Client: The target is a bacterial DUF86 domain-containing protein, possibly just one domain of it, and my binder is a nanobody.

Target sequence: MTQRTVLHFLEDILKATDAIYGFVLHMNYEAFANDEKTIRAVEREFEIIGEAVKKIPDSFTEKYPDIPWRSVAGMKDRLTHHYWETEADILWKTIKESVPQLKAIIKKMIENESMEKR

Starting nanobody: QVQLQESGGGLVQPGGSLRLSCTASESISNFIVVGWYRQISGKERELVARIRMISGRTDYSDSVKGRFTITRDNTKNTVYLQMNSLKRGDTAVYYCNALDVNLFGPEDIWGQGTQVTVSS

In silico complex, binder last:
């Protein structure tokens, strides 16, 4: 896996986080919880994030051991599986609290890898 | 790390009442759901009651509807389970559970449990 290929996966993750923000722009919780189309779109973006993370090689993920790569990789399933009737609550909280943290981490990784420091 | 501490369990006669408390080490308004589960000896853990922190909506299992009430006090970081008209079948270890979300996705946080025994 080349460094350029890893950057593509990181960029895919970043794009997915930005798409989530766009989908919920100008929504409050009640608007989101009653908008099944938006909920499914958000879930799709979490699936994209998970798939991109699964393609990042261990040699890269080992450089960032504080990141729970396995948990991020399974994010969509964990967000929608086992939490019947609270799906919108889980997604909303994830969007408001976890997505900003993930975005910040990914942006820093892209910055670090683009400088190609040795 | 987030911790939940249950209290209020004990021995009570049929028809009696108990109030369980679950106190969190952080603000309970940060959780998605806080609830009570119970494990009757020889059975799997089952939902008793839960409260959704965003909406305040409560849910109860059919076996406890009308007898148990879940409430919260955000200023004390505590969720309560008021148990009235207790029956011998309510004898169980009662666990507090909180559902949170972090970078890892949803996470269940469990208390250590408190014993409720309904016996004459």
């Amino acid at each position: 896996m080349t460094q350029r290929t890893v950057l593509h996966f990181l960029e895919d993750i970043l794009k997915a986080t930005d798409a989530i923000y766009g989908f919920v722009l100008h929504m409050n919780y009640e608007a989101f919880a009653n908008d099944e189309k938006t909920i499914r779109a958000v879930e799709r973006e979490f699936e994209i994030i998970g798939e991109a993370v699964k393609k990042i090689p261990d040699s890269f993920t080992e450089k960032y051991p504080d990141i729970p790569w396995r948990s991020v990789a399974g994010m969509k399933d964990r967000l929608t599986h086992h939490y019947w009737e609270t799906e919108a609550d889980i997604l909303w909280k994830t969007i408001k609290e976890s997505v900003p943290q993930l975005k910040a981490i990914i942006k820093k990784m892209i910055e670090n890898e683009s400088m190609e420091k040795r | 790390q987030v911790q939940l501490q249950e209290s209020g369990g004990g021995l009570v006669q049929p028809g009696g009442s108990l109030r369980l408390s679950c106190t969190a080490s952080e603000s309970i308004s940060n959780f998605i759901v806080v609830g009570w589960y119970r494990q009757i000896s020889g059975k799997e853990r089952e939902l008793v009651a839960r409260i959704r922190m965003i909406s305040g909506r409560t849910d109860y299992s059919d076996s406890v509807k009308g007898r148990f009430t879940i409430t919260r006090d955000n200023t004390k970081n505590t969720v309560y389970l008021q148990m009235n008209s207790l029956k011998r079948g309510d004898t169980a270890v009662y666990y507090c559970n909180a559902l949170d979300v972090n970078l890892f996705g949803p996470e269940d946080i469990w208390g250590q449990g408190t014993q409720v025994t309904v016996s004459s």

What is the site like?

Consultant: It is mostly helical, with an adjoining loop. Numbering runs sequentially along each chain, without an antibody scheme. The binder's CDR1 sits against target Asp89, Ile90 and Lys93, CDR2 meets target Tyr29 and Glu85, and CDR3 reaches across target Arg78 and Tyr83 toward Pro68. All the structures and effects on binding here are computed judgments of a modelled interface, and none is measured.

Client: The starting design is the current lead. Do I54Y, L99V, G105W and P106H together give better predicted affinity?

Consultant: Binder Ile54 rests on target Tyr29 and Asp89, and binder Leu99 on target Tyr83 and Ile90. Binder Gly105 grazes target Arg78, while binder Pro106 makes a backbone hydrogen bond to that arginine and lies against it and target Leu79, Tyr83 and Ile90.

No, predicted affinity is about equal, so the lead stays. The tyrosine meets target Tyr29 and Trp92, but the other new residues make only glancing contact. Gains and losses may cancel.

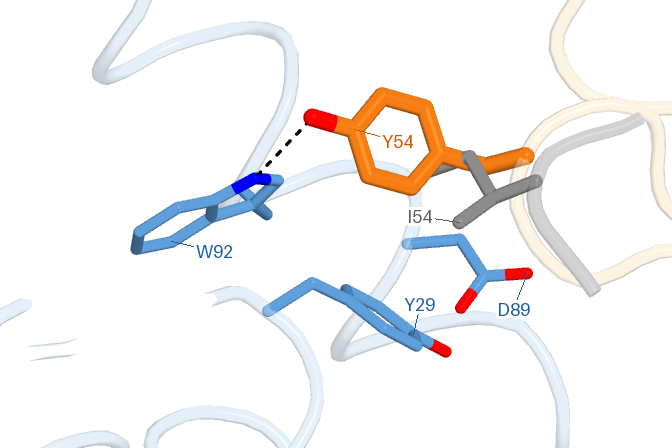
I54Y beside target Tyr29, Asp89 and Trp92, with the old side chain gray, the new one orange and target residues blue. In every panel, a dashed line is a polar contact in that particular model; the text counts only contacts that most of the models share.

Client: Is a mutant with I54P, V101L, L103I and P106I expected to bind worse?

Consultant: Binder Ile54 and Pro106 sit as described, binder Val101 touches target Lys93 and Thr94, and binder Leu103 touches target Ile105.

Yes, it is predicted to bind far worse and is dropped. No reliable pose emerges, so there are no contacts to interpret, and no single substitution can be blamed.

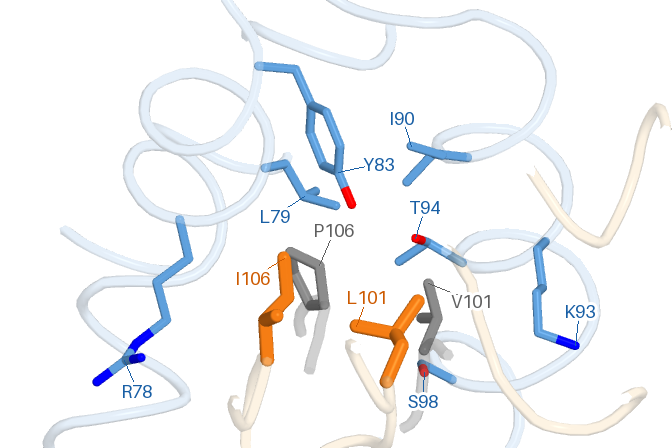
P106I and V101L with target Arg78, Leu79, Tyr83, Ile90, Lys93 and Thr94.

Client: Is the binder improved by P106T alone?

Consultant: This replaces the CDR3 proline nestled against target Arg78, Leu79, Tyr83 and Ile90.

It appears so in the prediction, and this becomes the current lead. The threonine only brushes target Arg78, while binder Leu103 gains target Ser98 and contacts with target Thr86 and Thr94 are lost. That hardly explains the gain; perhaps threonine lets the loop settle in a way that rigid proline prevents.

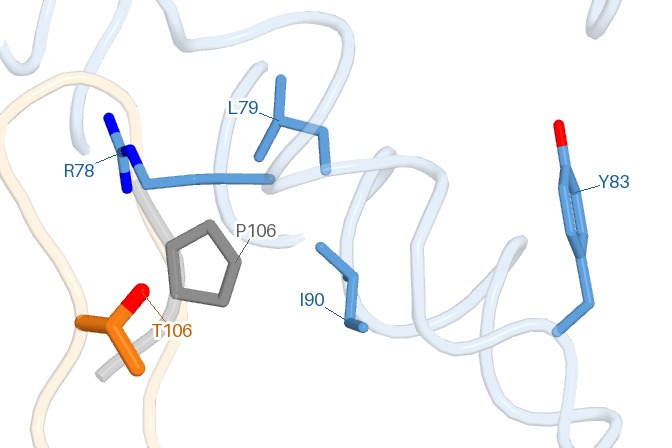
P106T with target Arg78, Leu79, Tyr83 and Ile90.

Client: I'm curious whether I32H leaves the target bound more firmly in the model.

Consultant: Binder Ile32, in CDR1, lies against target Asp89, Ile90 and Lys93.

No, less firmly by prediction, so isoleucine stays. Histidine keeps the first two contacts but loses the lysine. Binder Ser55 gains a hydrogen bond to target Asp89, while binder Arg52 loses one to the backbone of target Glu85. An aliphatic side chain probably fits better along the lysine's hydrocarbon stem.

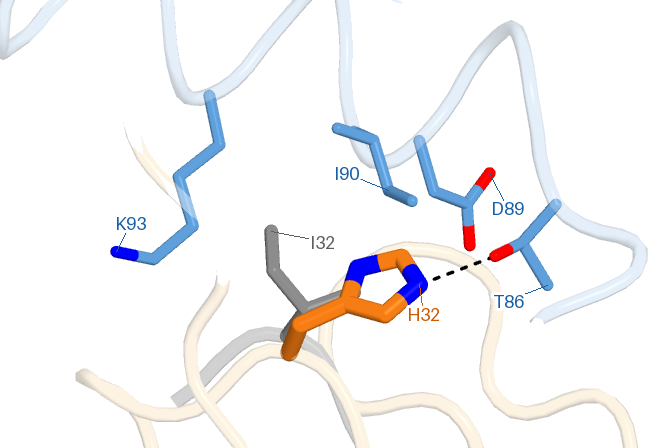
I32H with target Thr86, Asp89, Ile90 and Lys93.

Client: What happens to predicted affinity when S55G is introduced?

Consultant: Binder Ser55, in CDR2, touches target Tyr29.

Predicted affinity holds steady, and the lead is unchanged. Glycine has no stable contact, but binder Arg52 now hydrogen bonds to target Tyr29 instead of the Glu85 backbone, and CDR1 picks up target Trp84 and Thr86. The serine side chain seems dispensable.

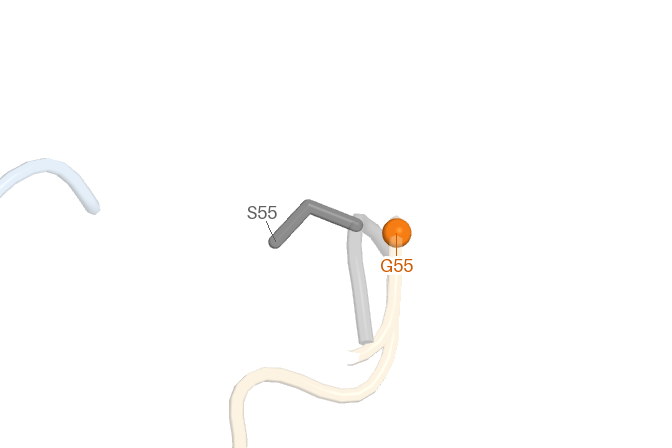
S55G, with the old binder laid onto the new pose.

Client: Does L103I give better predicted affinity than the current lead has?

Consultant: In this lead, binder Leu103 sits among target Phe46, Met75, Thr94, Ser98, Val99 and Leu102, with a backbone hydrogen bond to target Arg78.

Yes, predicted affinity is better, and L103I joins P106T in the lead. Isoleucine trades target Phe46 for Val72, keeps the rest and adds a backbone hydrogen bond to target Ser98. Branching nearer the backbone may suit this largely hydrophobic pocket, at least in this loop arrangement.

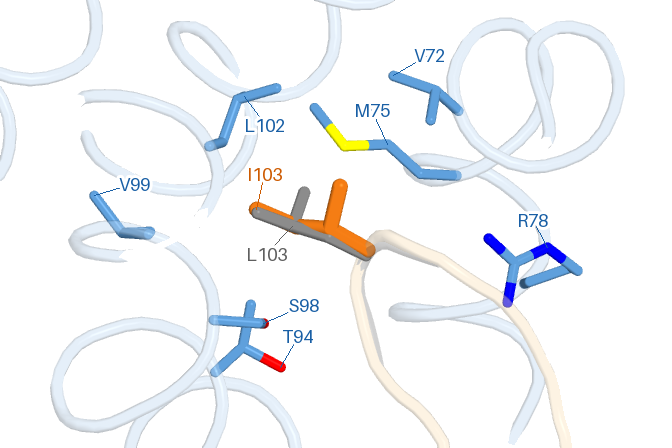
L103I with target Val72, Met75, Arg78, Ser98 and Leu102.

Client: Is the F104H mutant expected to bind worse?

Consultant: Binder Phe104 spreads over target Pro68, Val72, Ser98, Gln101, Leu102 and Ile105.

No, it is predicted to bind about equally, so the lead keeps phenylalanine. Of those partners histidine retains only Pro68, but it and binder Ile103 gain backbone hydrogen bonds to target Ser71. These may help offset the lost packing.

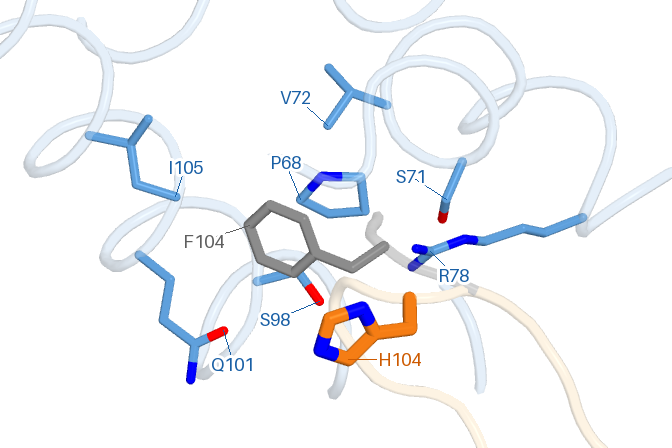
F104H with target Pro68, Ser71, Val72, Gln101 and Ile105.

Client: Is the binder improved by F104L?

Consultant: This replaces the same phenylalanine on the patch around target Pro68 and Val72.

It appears not; predicted binding worsens sharply, and the mutant is set aside. Leucine touches target Pro68 and bonds through the backbone to Ser71, as histidine does. However, binder Ile103 and Gly105 lose their backbone bonds to target Ser98 and Arg78. A flat ring may support the neighboring loop better.

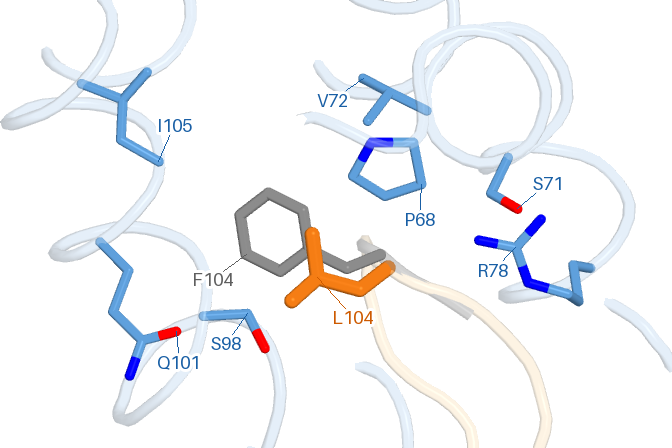
F104L with target Pro68, Ser71, Arg78 and Ser98.

Client: I'd like your view on whether F104Y leaves the target held more firmly in the model.

Consultant: Again the starting point is binder Phe104, with its broad contact from target Pro68 to Ile105.

No, the predicted hold is less firm, and the lead stands. Tyrosine touches target Pro68 and Val72 and makes the Ser71 backbone bond, but binder Ile103 loses target Val72, Thr94 and its Ser98 bond. The added hydroxyl may displace the loop, so a ring alone seems insufficient.

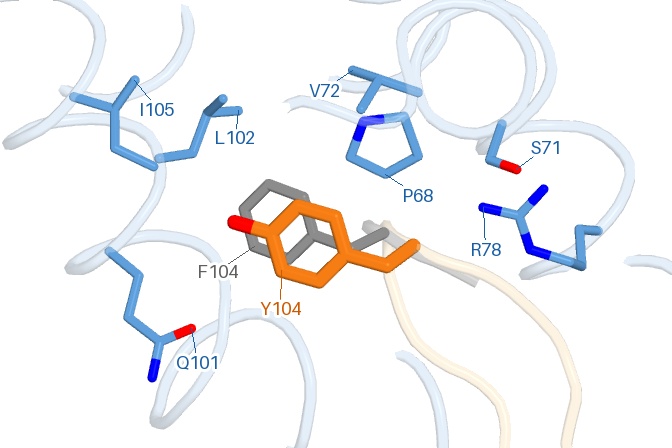
F104Y with target Pro68, Ser71, Val72 and Ile105.

Client: What happens to predicted affinity with S55D?

Consultant: Binder Ser55 still leans on target Tyr29.

Predicted affinity falls steeply, so serine stays. Aspartate finds no lasting partner and the pose shifts, with binder Ile54 losing target Trp92 and Lys93. Since glycine is tolerated here, the likely trouble is the added charge near a surface carrying target Glu85 and Asp89.

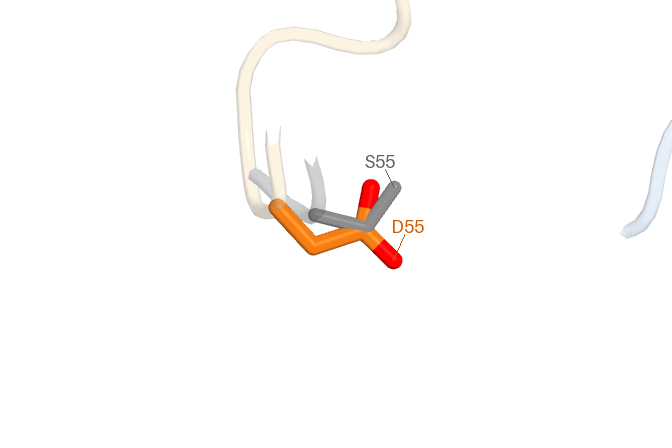
S55D, with the old binder superimposed on the new pose.

Client: Does F31W give this binder better predicted affinity?

Consultant: Binder Phe31, in CDR1, only skims target Lys93.

No, predicted affinity is about equal, and the substitution is not kept. Tryptophan skims the same lysine, and binder Ile54 loses target Trp92. The larger ring apparently finds nothing more to grip.

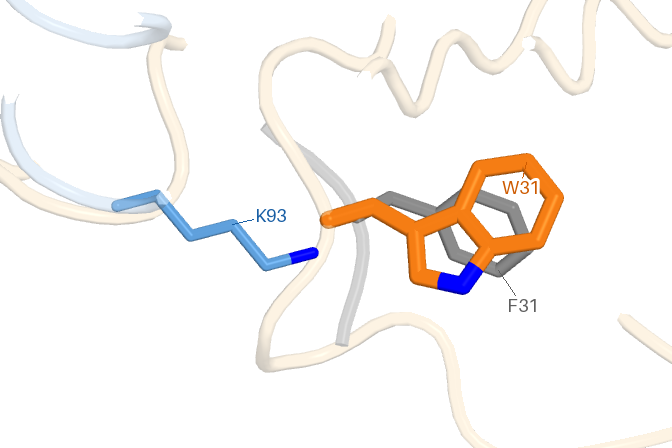
F31W with target Lys93.

Client: Is a mutant with N30S, I32V, I103L and T106P expected to bind worse?

Consultant: Binder Asn30 has a backbone hydrogen bond to target Lys93, and binder Ile32 touches target Asp89, Ile90 and Lys93. Binder Ile103 fills the pocket by target Met75, and binder Thr106 now hydrogen bonds to target Arg78.

Yes, predicted binding is worse, so the lead remains. Both CDR1 replacements preserve their contacts. The proline lies against target Arg78, Leu79 and His82, but the leucine touches only target Pro68. Undoing both earlier gains is the likely cost, though no substitution is isolated.

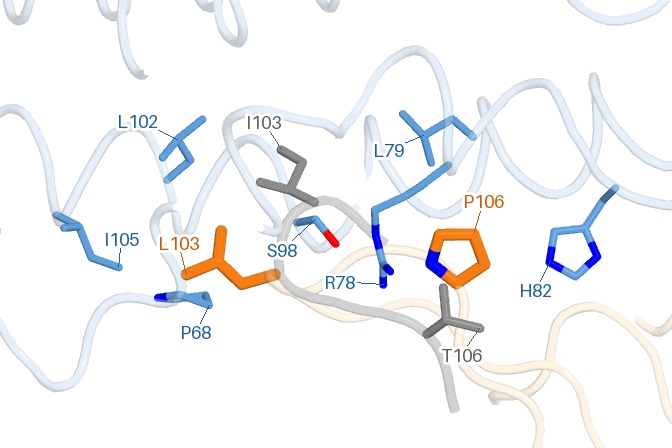
I103L and T106P with target Pro68, Arg78, Leu79, His82 and Ser98.

Client: Is the binder improved by V33Y, I103L, F104H and G105D together?

Consultant: Binder Val33 has no consistent contact in this lead. Binder Ile103 and Phe104 cover the hydrophobic surface around target Val72 and Leu102, and binder Gly105 makes a backbone hydrogen bond to target Arg78.

It appears so; predicted binding improves, and all four enter the current lead. The tyrosine reaches target Thr86. The leucine and histidine both touch target Pro68 and between them make backbone bonds to target Ser71, Arg78 and Ser98. The aspartate keeps the backbone bond to that arginine, whose positive charge may suit it. F104H alone is neutral, and credit cannot be assigned within the group.

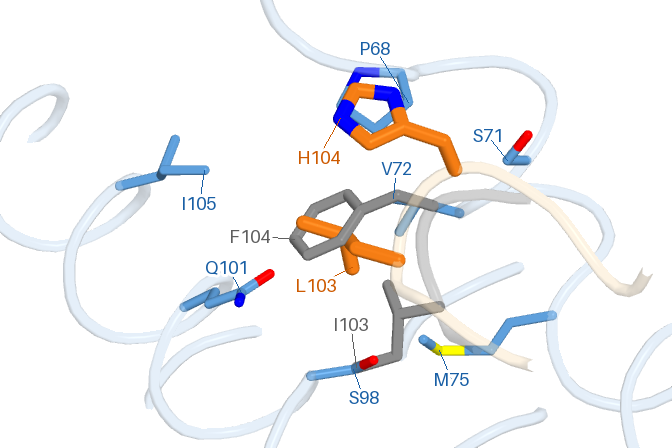
I103L and F104H with target Pro68, Ser71, Val72, Met75 and Ser98.

Client: I'm curious whether Y33V, R57K, H104F and T106P leave the target bound more firmly in the model.

Consultant: Binder Tyr33 touches target Thr86, and binder Arg57 has no regular partner. Binder His104 engages target Pro68 and Ser71, while binder Thr106 hydrogen bonds to target Arg78 and rests against it and Tyr83.

No, less firmly by prediction, so none is kept. Valine still touches target Thr86, and lysine stays unengaged. Phenylalanine enters the pocket by target Met75, proline meets target Arg78 and Leu79, and binder Asp105 gains a salt bridge to that arginine. Yet binder Val101 and Asn102 lose backbone bonds to target Lys93 and Arg78, which may outweigh those gains.

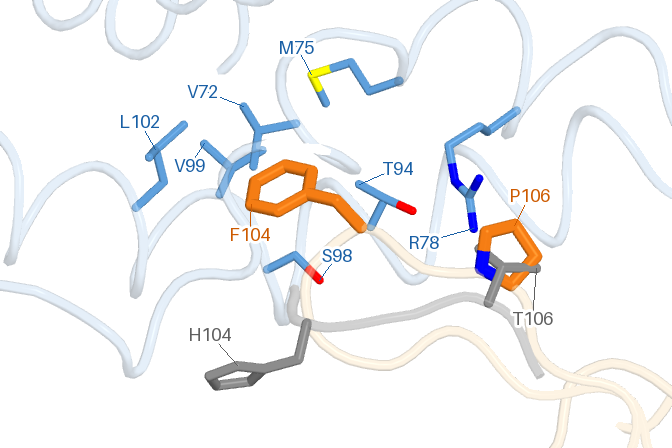
H104F and T106P with target Val72, Met75, Arg78 and Ser98, the old binder laid onto the new pose.

Client: What happens to predicted affinity when L99P is introduced?

Consultant: Binder Leu99, at the base of CDR3, presses against target Tyr83 and Ile90.

Predicted affinity falls greatly, and leucine stays. The mutant has no trustworthy pose. Proline lacks a backbone NH and restricts the chain, so it may distort the loop's base. Valine's tolerance in an earlier combination suggests more than lost packing is involved.

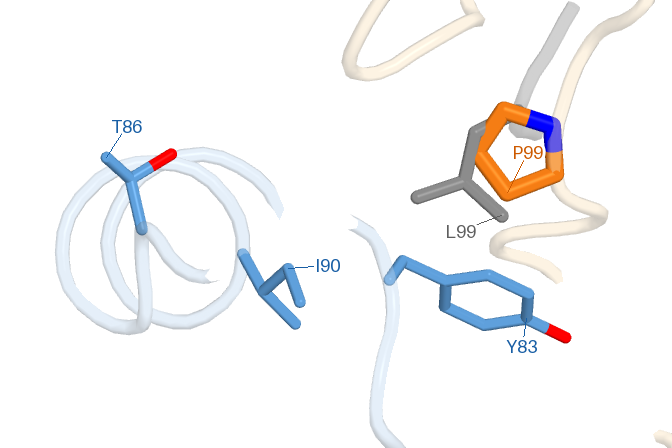
L99P with target Tyr83, Thr86 and Ile90.

Client: Does D108N give better predicted affinity than the current lead has?

Consultant: Binder Asp108, late in CDR3, hydrogen bonds to target Tyr83.

No, predicted affinity is about equal, and aspartate is retained. Asparagine scarcely reaches the tyrosine, suggesting that neither this bond nor the charge contributes much.

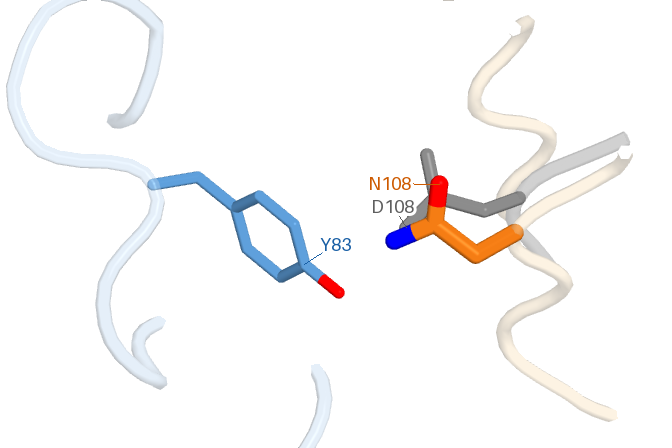
D108N with target Tyr83.

Client: Is the I54F mutant expected to bind worse?

Consultant: Binder Ile54 sits against target Tyr29, Asp89 and Trp92.

No, it is predicted to bind about equally, leaving the lead unchanged. Phenylalanine keeps those partners and adds target Lys93. This patch seems to accept a larger hydrophobic group without rewarding it.

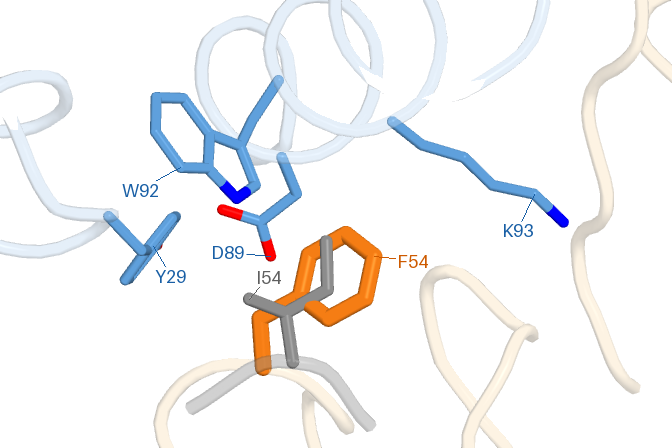
I54F with target Tyr29, Asp89, Trp92 and Lys93.

Client: Which design comes out best overall?

Consultant: The one carrying V33Y, F104H, G105D and P106T, with binder position 103 back to leucine. It is predicted to bind far better than the start, and its interface is modelled with confidence.

Final sequence: QVQLQESGGGLVQPGGSLRLSCTASESISNFIYVGWYRQISGKERELVARIRMISGRTDYSDSVKGRFTITRDNTKNTVYLQMNSLKRGDTAVYYCNALDVNLHDTEDIWGQGTQVTVSS

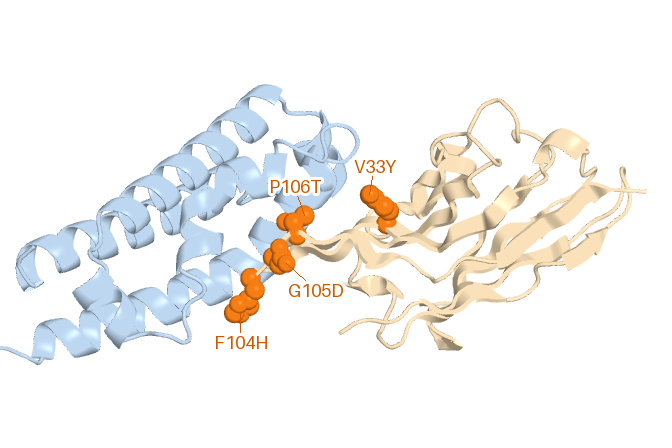
The whole final complex, with the target pale blue, the binder pale orange and side chains that differ from the start as orange spheres.

Client: So what does this target want from a binder?

Consultant: The predictions favor a CDR3 that makes backbone hydrogen bonds to target Arg78, Ser71, Lys93 and Ser98. In the binder, they favor threonine over proline at 106, and leucine at 99 against target Tyr83 and Ile90. Binder position 103 suits a branched hydrophobic residue: isoleucine wins as a single substitution, while leucine serves alongside Tyr33, His104 and Asp105. Binder position 104 suits histidine or phenylalanine.

Outside that loop, the favored design has aliphatic Ile32 against target Ile90 and Lys93, Tyr33 on target Thr86, and a hydrophobic residue at 54 by target Tyr29 and Trp92, followed by a small neutral one at 55. Binder Arg50 and Asp100 form salt bridges with target Glu85 and Lys93, though no mutant tests them.

The predictions argue most strongly against proline at binder position 99, aspartate at 55 and leucine at 104, and also against tyrosine at 104 and histidine at 32. Extra bulk at 31 or 54 brings no predicted gain.